Mutations in a minibinder against proteic killer suppression protein

The binder covers a patch of proteic killer suppression protein formed by several strands, their adjoining loops and nearby helical residues. The surface mixes hydrophobic side chains with histidines and positively charged groups.

Target: MIISITHKGLRQFWENDDPSLLPTAYIEKIRRILYLLNHQSPLRELQLLRRYRLHRLTGNLEDYWSLHITPNYRIIFRIVDDDVHLVNFLDYHNKKSKL

Starting binder: GEEELEEEVEKQDEKYMKKEFKKIAKKLSKKQKEALKKLAGTDMTLEDAAKALGLDEENPREEYELLGFGPDVDVEELKAFIEFLKSQ

In silico complex, binder last:
Amino acid sequence: MIISITHKGLRQFWENDDPSLLPTAYIEKIRRILYLLNHQSPLRELQLLRRYRLHRLTGNLEDYWSLHITPNYRIIFRIVDDDVHLVNFLDYHNKKSKL
Amino acid sequence: GEEELEEEVEKQDEKYMKKEFKKIAKKLSKKQKEALKKLAGTDMTLEDAAKALGLDEENPREEYELLGFGPDVDVEELKAFIEFLKSQ
Repeated sequence: MIISITHKGLRQFWENDDPSLLPTAYIEKIRRILYLLNHQSPLRELQLLRRYRLHRLTGNLEDYWSLHITPNYRIIFRIVDDDVHLVNFLDYHNKKSKL
Repeated sequence: GEEELEEEVEKQDEKYMKKEFKKIAKKLSKKQKEALKKLAGTDMTLEDAAKALGLDEENPREEYELLGFGPDVDVEELKAFIEFLKSQ
């Protein structure tokens, strides 16, 4: 289940259905991702999120996961005991992001 | 701080994406890879890349997902993949 959301736009969308601080074109995709994160389904839910390039981070971001909405929009979060914490929305449009 | 977090996420995601692009490239023939590389530097569309790959030009998104691209693949992801192919 989602326990905490650090991003203001994402939190107001999740709690109050107010998408005004999020990119309009991706609102339904973001809703679907949050819905999946809020379930306590075991490996199956993680497999569905893999389509969004879900992967675990390492080092200083141990226990964090990243998924892609687009190459420039990311959702990251920390998982502890099936609970999803510190859900954040990252926007890289103002940075040089190269593969 | 916040910028340091974003930079580290970007670095790790770039490493992850290179691994994923390698997996996609392994599914492609040499002919398909060369056809994609010819689109580099052009005003290519998703349909142009689908044609180069021999995919269904009318509904390419499902086939792109099966290859390992993201569920909402766009021209920028395909351009990034083409640059990856050129660097190999």

All structures and outcomes here are computed predictions that no experiment has checked. The 88-residue binder meets the target mainly through helix 1, with further contacts from a loop and helix 5. Each candidate is built on and compared with the baseline, the best design so far.

E6Q+F21S+D72Q leaves predicted binding about the same, and the baseline stays. Binder Gln6 loses the salt bridge to target Lys95 but still lies against Leu90 and Tyr92 and hydrogen-bonds to Tyr92 through the backbone. Positions 21 and 72 make little or no contact in either form, so the salt bridge appears dispensable here.

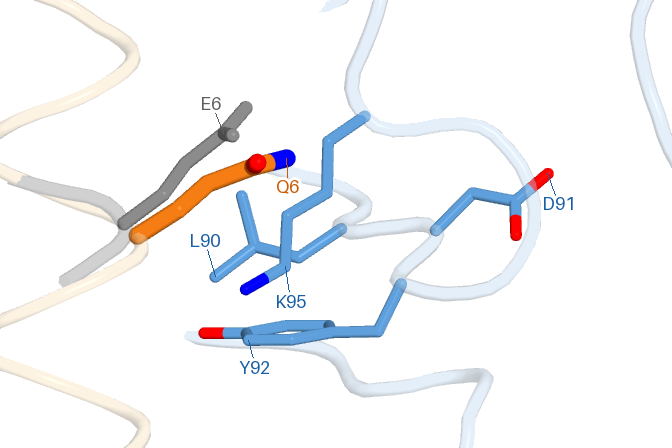
E6Q near target Leu90, Tyr92 and Lys95, with the old side chain gray, the new one orange and target residues blue. In every panel, a dashed line is a polar contact in that particular model; only those that persist from model to model count as bonds in the text.

E6D+E10D+Q12R comes out behind in the prediction and has no reliable placement on the target. Binder Glu6 and Glu10 normally rest on target Tyr92, while Gln12 hydrogen-bonds to the backbone of target Thr58. Shorter acids or a bulky arginine could disturb these contacts, but their effects cannot be separated.

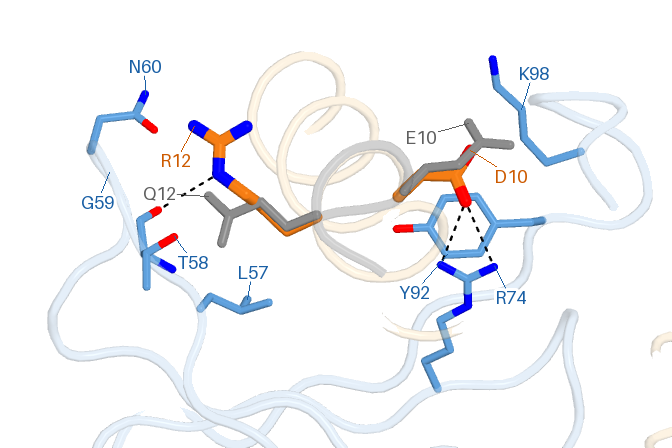
Q12R and E10D near target Leu57, Thr58 and Tyr92.

M17P+E65R is predicted to bind more weakly, with its position left uncertain. Binder Met17 lies against target Arg53 and His68, whereas Glu65 has no lasting contact. Proline lacks a backbone NH and may distort helix 1, although Arg65 could also contribute.

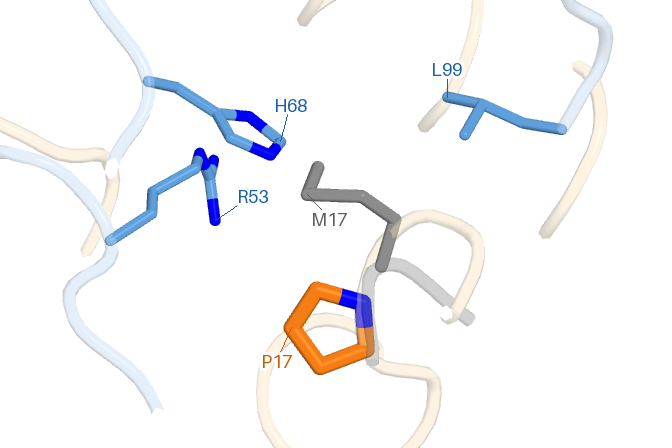
M17P laid onto the earlier design's pose, near target Arg53 and His68.

E7D+E65D makes no clear difference to predicted binding and is not kept. Binder Asp7 gains a salt bridge to target Lys95, position 65 stays out of contact, and binder Asp72 picks up target Tyr52. These additions apparently count for little.

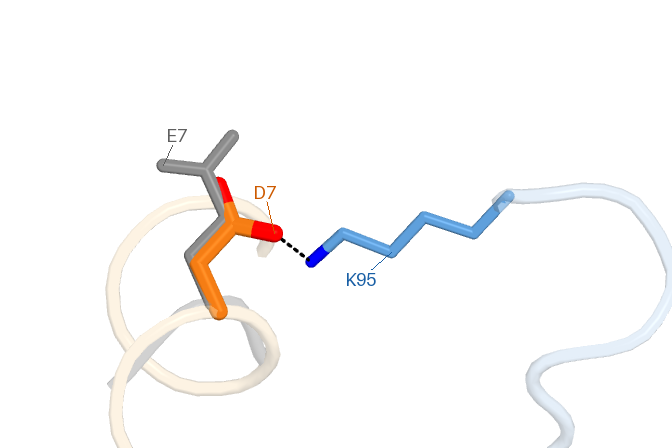
E7D beside target Lys95.

M17E+A80E is predicted to boost binding and becomes the baseline. Binder Glu17 still lies against target Arg53, as methionine did, and now forms salt bridges with Arg53 and Arg74. In helix 5, Ala80 only grazed the target, but Glu80 pairs with target Arg53, hydrogen-bonds to His68 and rests on Pro71. The binder shifts, and its Glu77 gives up Arg53 while its Glu10 takes over target Lys95 from Glu6. Matching acids to the arginines probably explains the gain, though neither mutation is tested alone here.

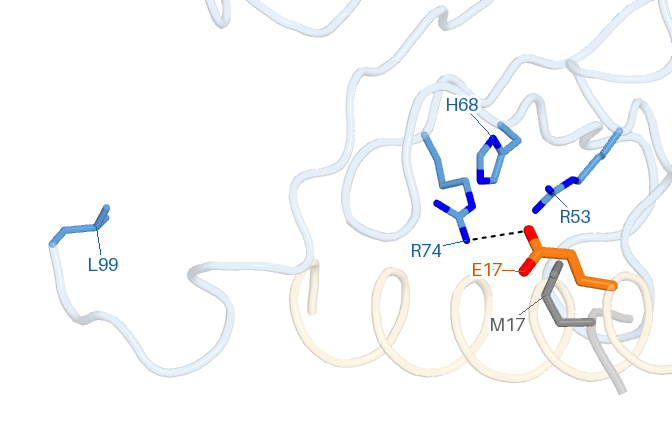
M17E among target Arg53, His68 and Arg74.

E80P is expected to be a weaker binder. Proline loses the bonds to target Arg53 and His68 and only brushes target Pro71. Binder Glu17 and Glu20 also lose salt bridges to target Arg74 and Arg50. Glu80 thus seems to support a wider network, although proline may also strain helix 5.

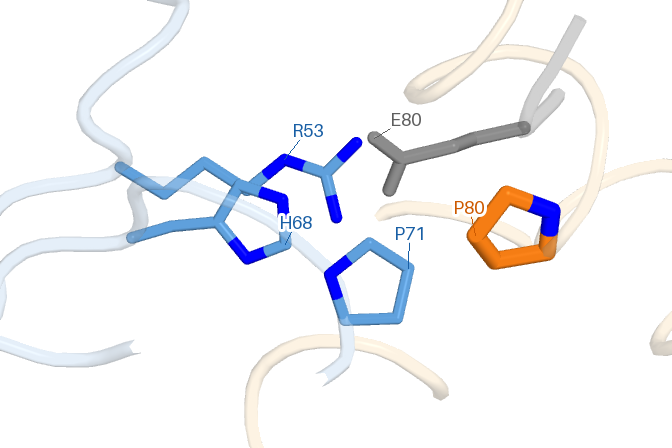
E80P near target Arg53, His68 and Pro71.

L5M ties with the baseline in the prediction and is not adopted. Binder Met5 sits against target Leu61 just as leucine does, suggesting that either hydrophobic side chain serves.

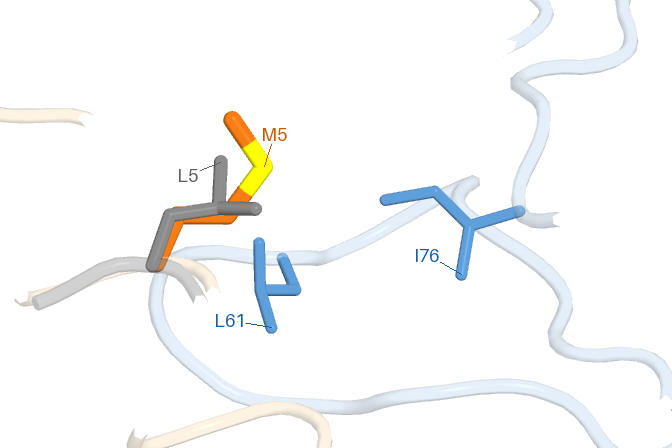
L5M near target Leu61 and Ile76.

D72E is predicted to diminish binding. In this baseline, the binder's loop residue Asp72 touches target Leu49, hydrogen-bonds to the backbone of Arg50 and Arg51, and forms a salt bridge with Arg51. Glutamate instead engages target Arg32 and Tyr52, and two other binder contacts with Arg50 disappear. The charge is unchanged, so the extra length probably spoils the fit.

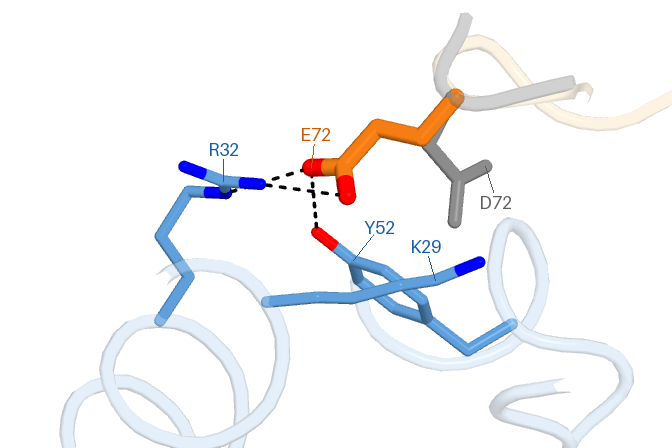
D72E near target Lys29, Arg32 and Tyr52, with the old binder laid onto the new pose.

With E8V+E10R+E17M, predicted binding is weaker. Binder Val8 keeps the contact with target Leu61. Arg10 stays on target Tyr92 but loses the salt bridge to Lys95, and Met17 touches target Arg53 without pairing with it or Arg74. Losing acids opposite a basic surface is a plausible cause, though no single mutation can be blamed.

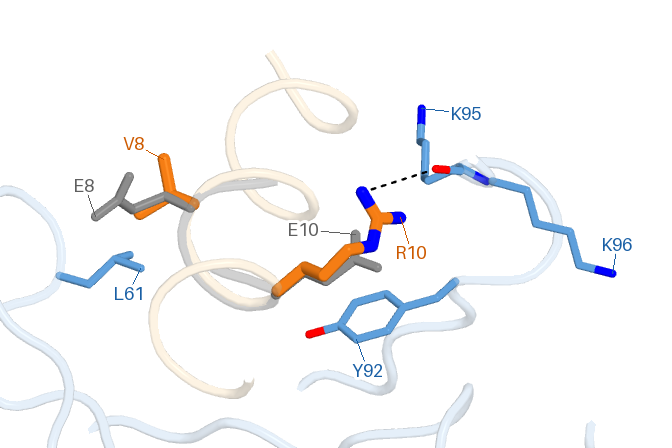
E10R and E8V near target Leu61, Tyr92 and Lys95.

E10R+D13E also falls behind in the prediction. Binder Arg10 again gives up target Lys95, which passes to Glu6. Binder Glu13 keeps the bonds that aspartate makes to target His55, Ser66 and Arg74, but loses the hydrogen bond to Tyr92. Either the added positive charge or the longer acid may be responsible.

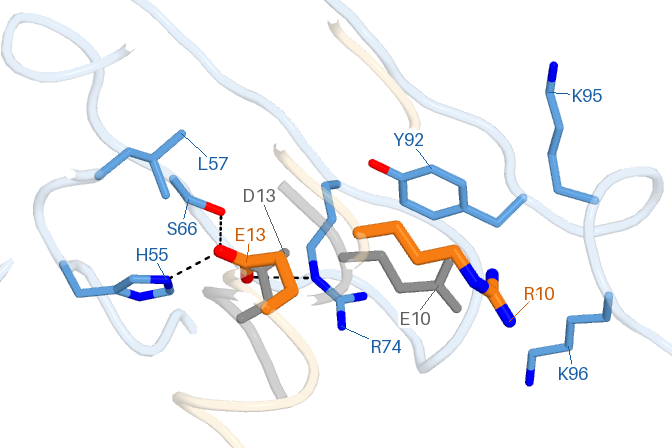
D13E and E10R near target His55, Ser66, Arg74 and Tyr92.

D72K is predicted to bind more weakly. Binder Lys72 still touches target Arg51, but loses aspartate's hydrogen bonds and salt bridge and comes close to the like charge of target Arg32. Binder Asp74 loses its salt bridge to Arg51 too. Together with D72E, this suggests that the site favors a short acid in the current pose.

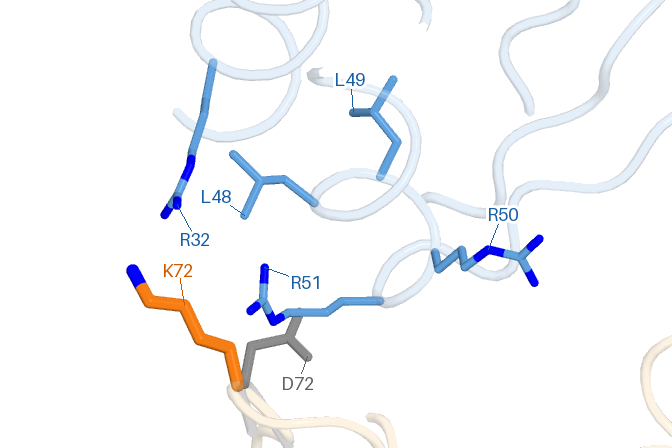
D72K near target Arg32, Arg50 and Arg51.

E6R+V9Q+D13Y comes out far behind in the prediction, with no dependable binding arrangement. Binder Val9 normally nestles among target Leu57, Ile76 and Leu90, which glutamine would likely suit poorly. Tyrosine removes the charge with which binder Asp13 pairs with target Arg74, and Arg6 adds a positive charge near target Lys95. Any of these could contribute.

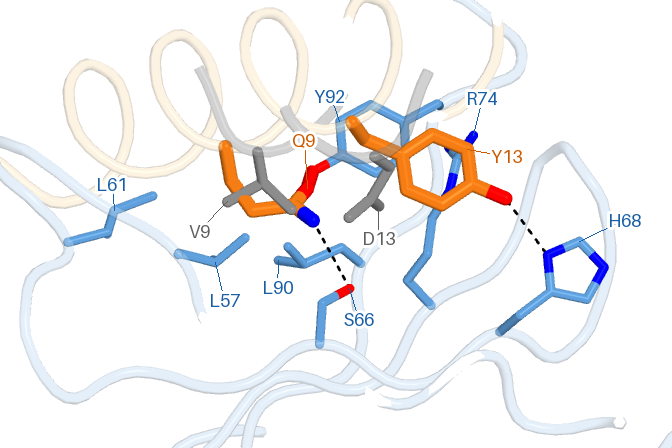
V9Q and D13Y near target Leu57, Ser66, Arg74 and Leu90.

Y16E+E80A is expected to be a much weaker binder and cannot be placed with confidence. It removes both the ring of binder Tyr16, which lies on target Arg53 and His55, and the Glu80 bonds to Arg53 and His68. The new acid at 16 apparently cannot make up for them.

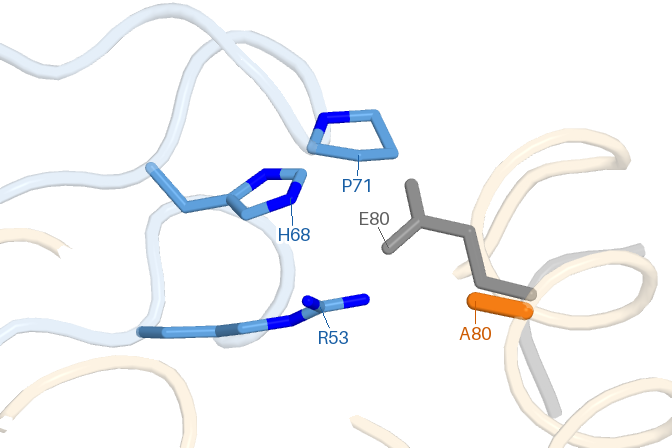
E80A laid onto the earlier design's pose, near target Arg53, His68 and Pro71.

E10Q+E80R is predicted to diminish binding. Binder Gln10 keeps touching target Tyr92 but loses its hydrogen bond and the Lys95 salt bridge, while Arg80 sets a positive charge beside target Arg53. The binder shifts, and its Glu17 and Glu20 lose the same salt bridges as with E80P. Repulsion at 80 is a likely, though not isolated, cause.

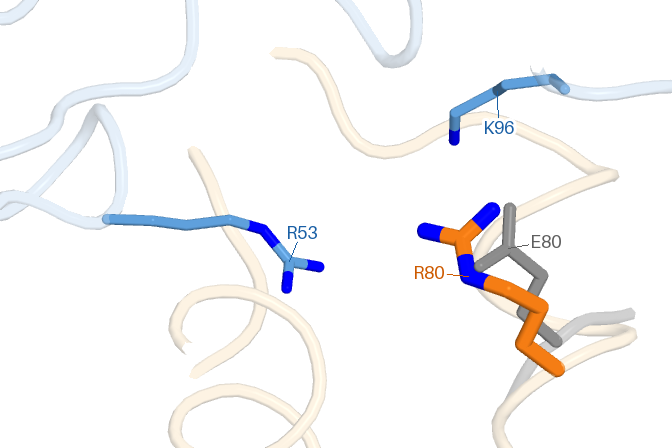
E80R near target Arg53 and Lys96, with the old binder laid onto the new pose.

Q12N gives weaker predicted binding. Binder Asn12 retains glutamine's contacts with target Leu57 and the Thr58 backbone, and even adds a hydrogen bond to Thr58. Binder Glu8 gains target Asn60, while Glu20 loses Arg50. These contacts do not clearly explain the decline.

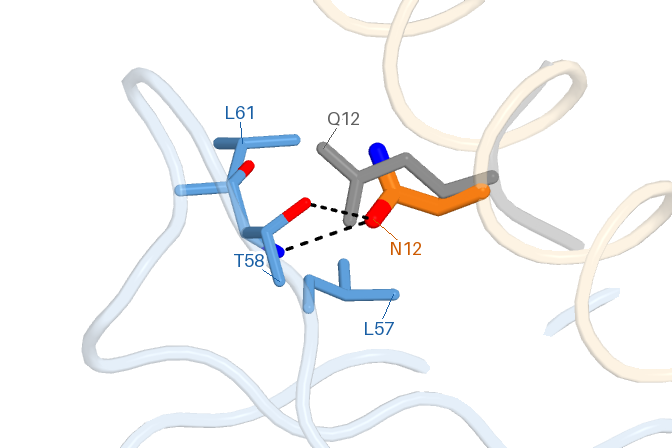
Q12N near target Leu57, Thr58 and Leu61.

V9W+D13I+E80Y is predicted to bind far more weakly, and no trustworthy pose emerges. Tryptophan may be too large for the hydrophobic site of binder Val9. The other two mutations remove the acids that pair with target Arg74 and Arg53, so crowding and lost charge cannot be told apart.

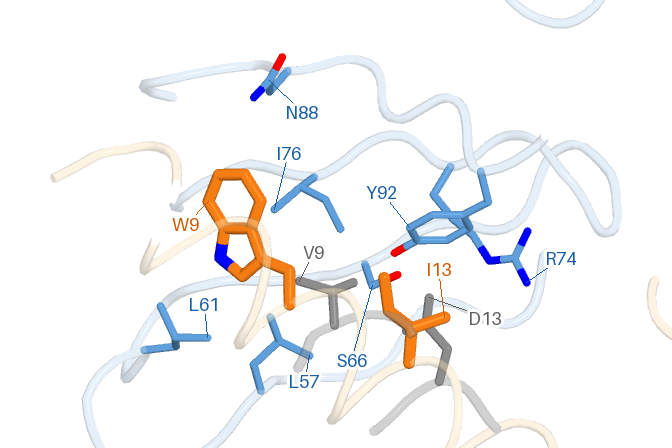
V9W and D13I near target Leu57, Ser66, Arg74 and Ile76.

E77G comes out ahead in the prediction and is carried forward. In helix 5, binder Glu77 rests on target Arg51, whereas glycine only skims Arg53. Binder Asp72 gains a backbone hydrogen bond to Arg51, but contacts with target Lys95 and Arg50 are lost. Removing the side chain may let the neighboring loop settle, though the contacts leave the reason unclear.

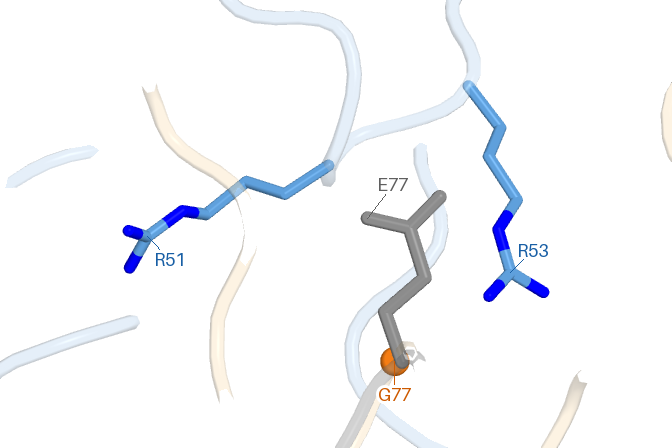
E77G near target Arg51 and Arg53.

E10L+Y16F+E63Q is expected to be a stronger binder and becomes the baseline. Binder Leu10 lies on target Tyr92 as glutamate did, Phe16 keeps tyrosine's contacts with target Arg53 and His55, and position 63 stays clear of the target. With the same partners throughout, more hydrophobic packing is a possible explanation, but the credit belongs to the set.

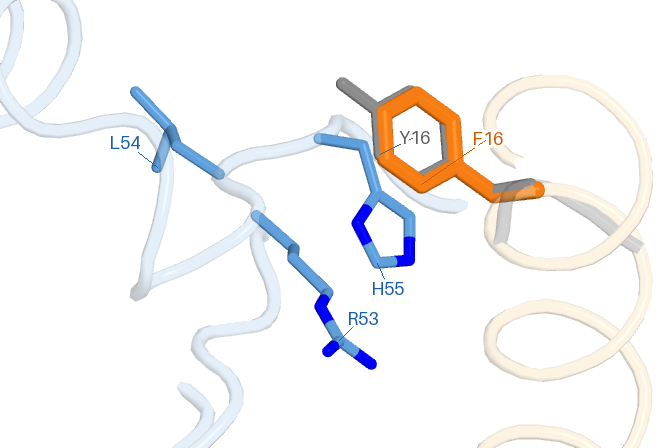
Y16F beside target Arg53, Leu54 and His55.

E6D+E20R is predicted to diminish binding sharply and is dropped. Binder Asp6 keeps its bonds to target Tyr92 and Lys95 but no longer lies against Leu90 or Tyr92. Arg20 trades glutamate's salt bridge with target Arg50 for a like-charge approach to Arg53. Repulsion and lost packing could both matter.

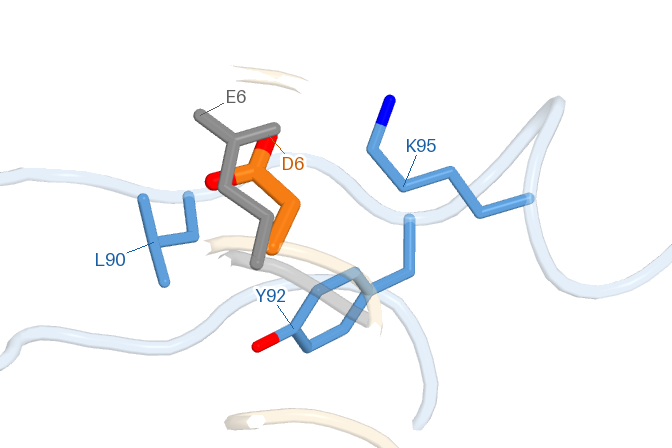
E6D near target Leu90, Tyr92 and Lys95.

The best design carries E10L+Y16F+M17E+E63Q+E77G+A80E. It is predicted to bind far more tightly than the starting binder, and its interface is modelled with confidence.

Final binder: GEEELEEEVLKQDEKFEKKEFKKIAKKLSKKQKEALKKLAGTDMTLEDAAKALGLDEENPREQYELLGFGPDVDVEGLKEFIEFLKSQ

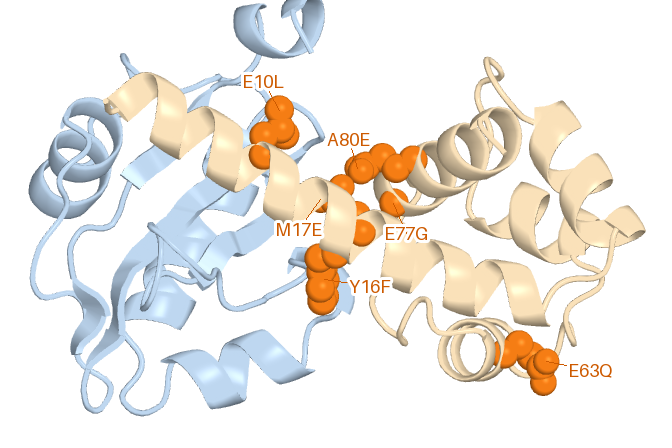
The final complex, with the target pale blue, the binder pale orange and side chains that differ from the start as orange spheres.

The predictions favor a binder that combines hydrophobic packing along helix 1 with acids facing the target's arginines. For packing, they favor leucine or methionine at 5 against target Leu61, a compact valine at 9 among target Leu57, Leu61, Ile76 and Leu90, leucine at 10 on target Tyr92, and an aromatic ring at 16 over target Arg53 and His55. Binder Glu6 lies along target Leu90 and Tyr92, where glutamine was also tolerated, and Gln12 is preferred to asparagine at target Thr58.

Among the acids, binder Asp13 engages target His55, Ser66 and Arg74, while Glu17 and Glu80 converge on target Arg53 and His68. Binder Glu20 pairs with target Arg50, and Asp72 and Asp74 hold target Arg51, with the short aspartate preferred at 72 and glycine favored nearby at 77. The predictions disfavor positive charges at 10, 20, 72 and 80, proline in the contacting helices, and bulky replacements at 9 and 13, although many of these preferences rest on combined mutations.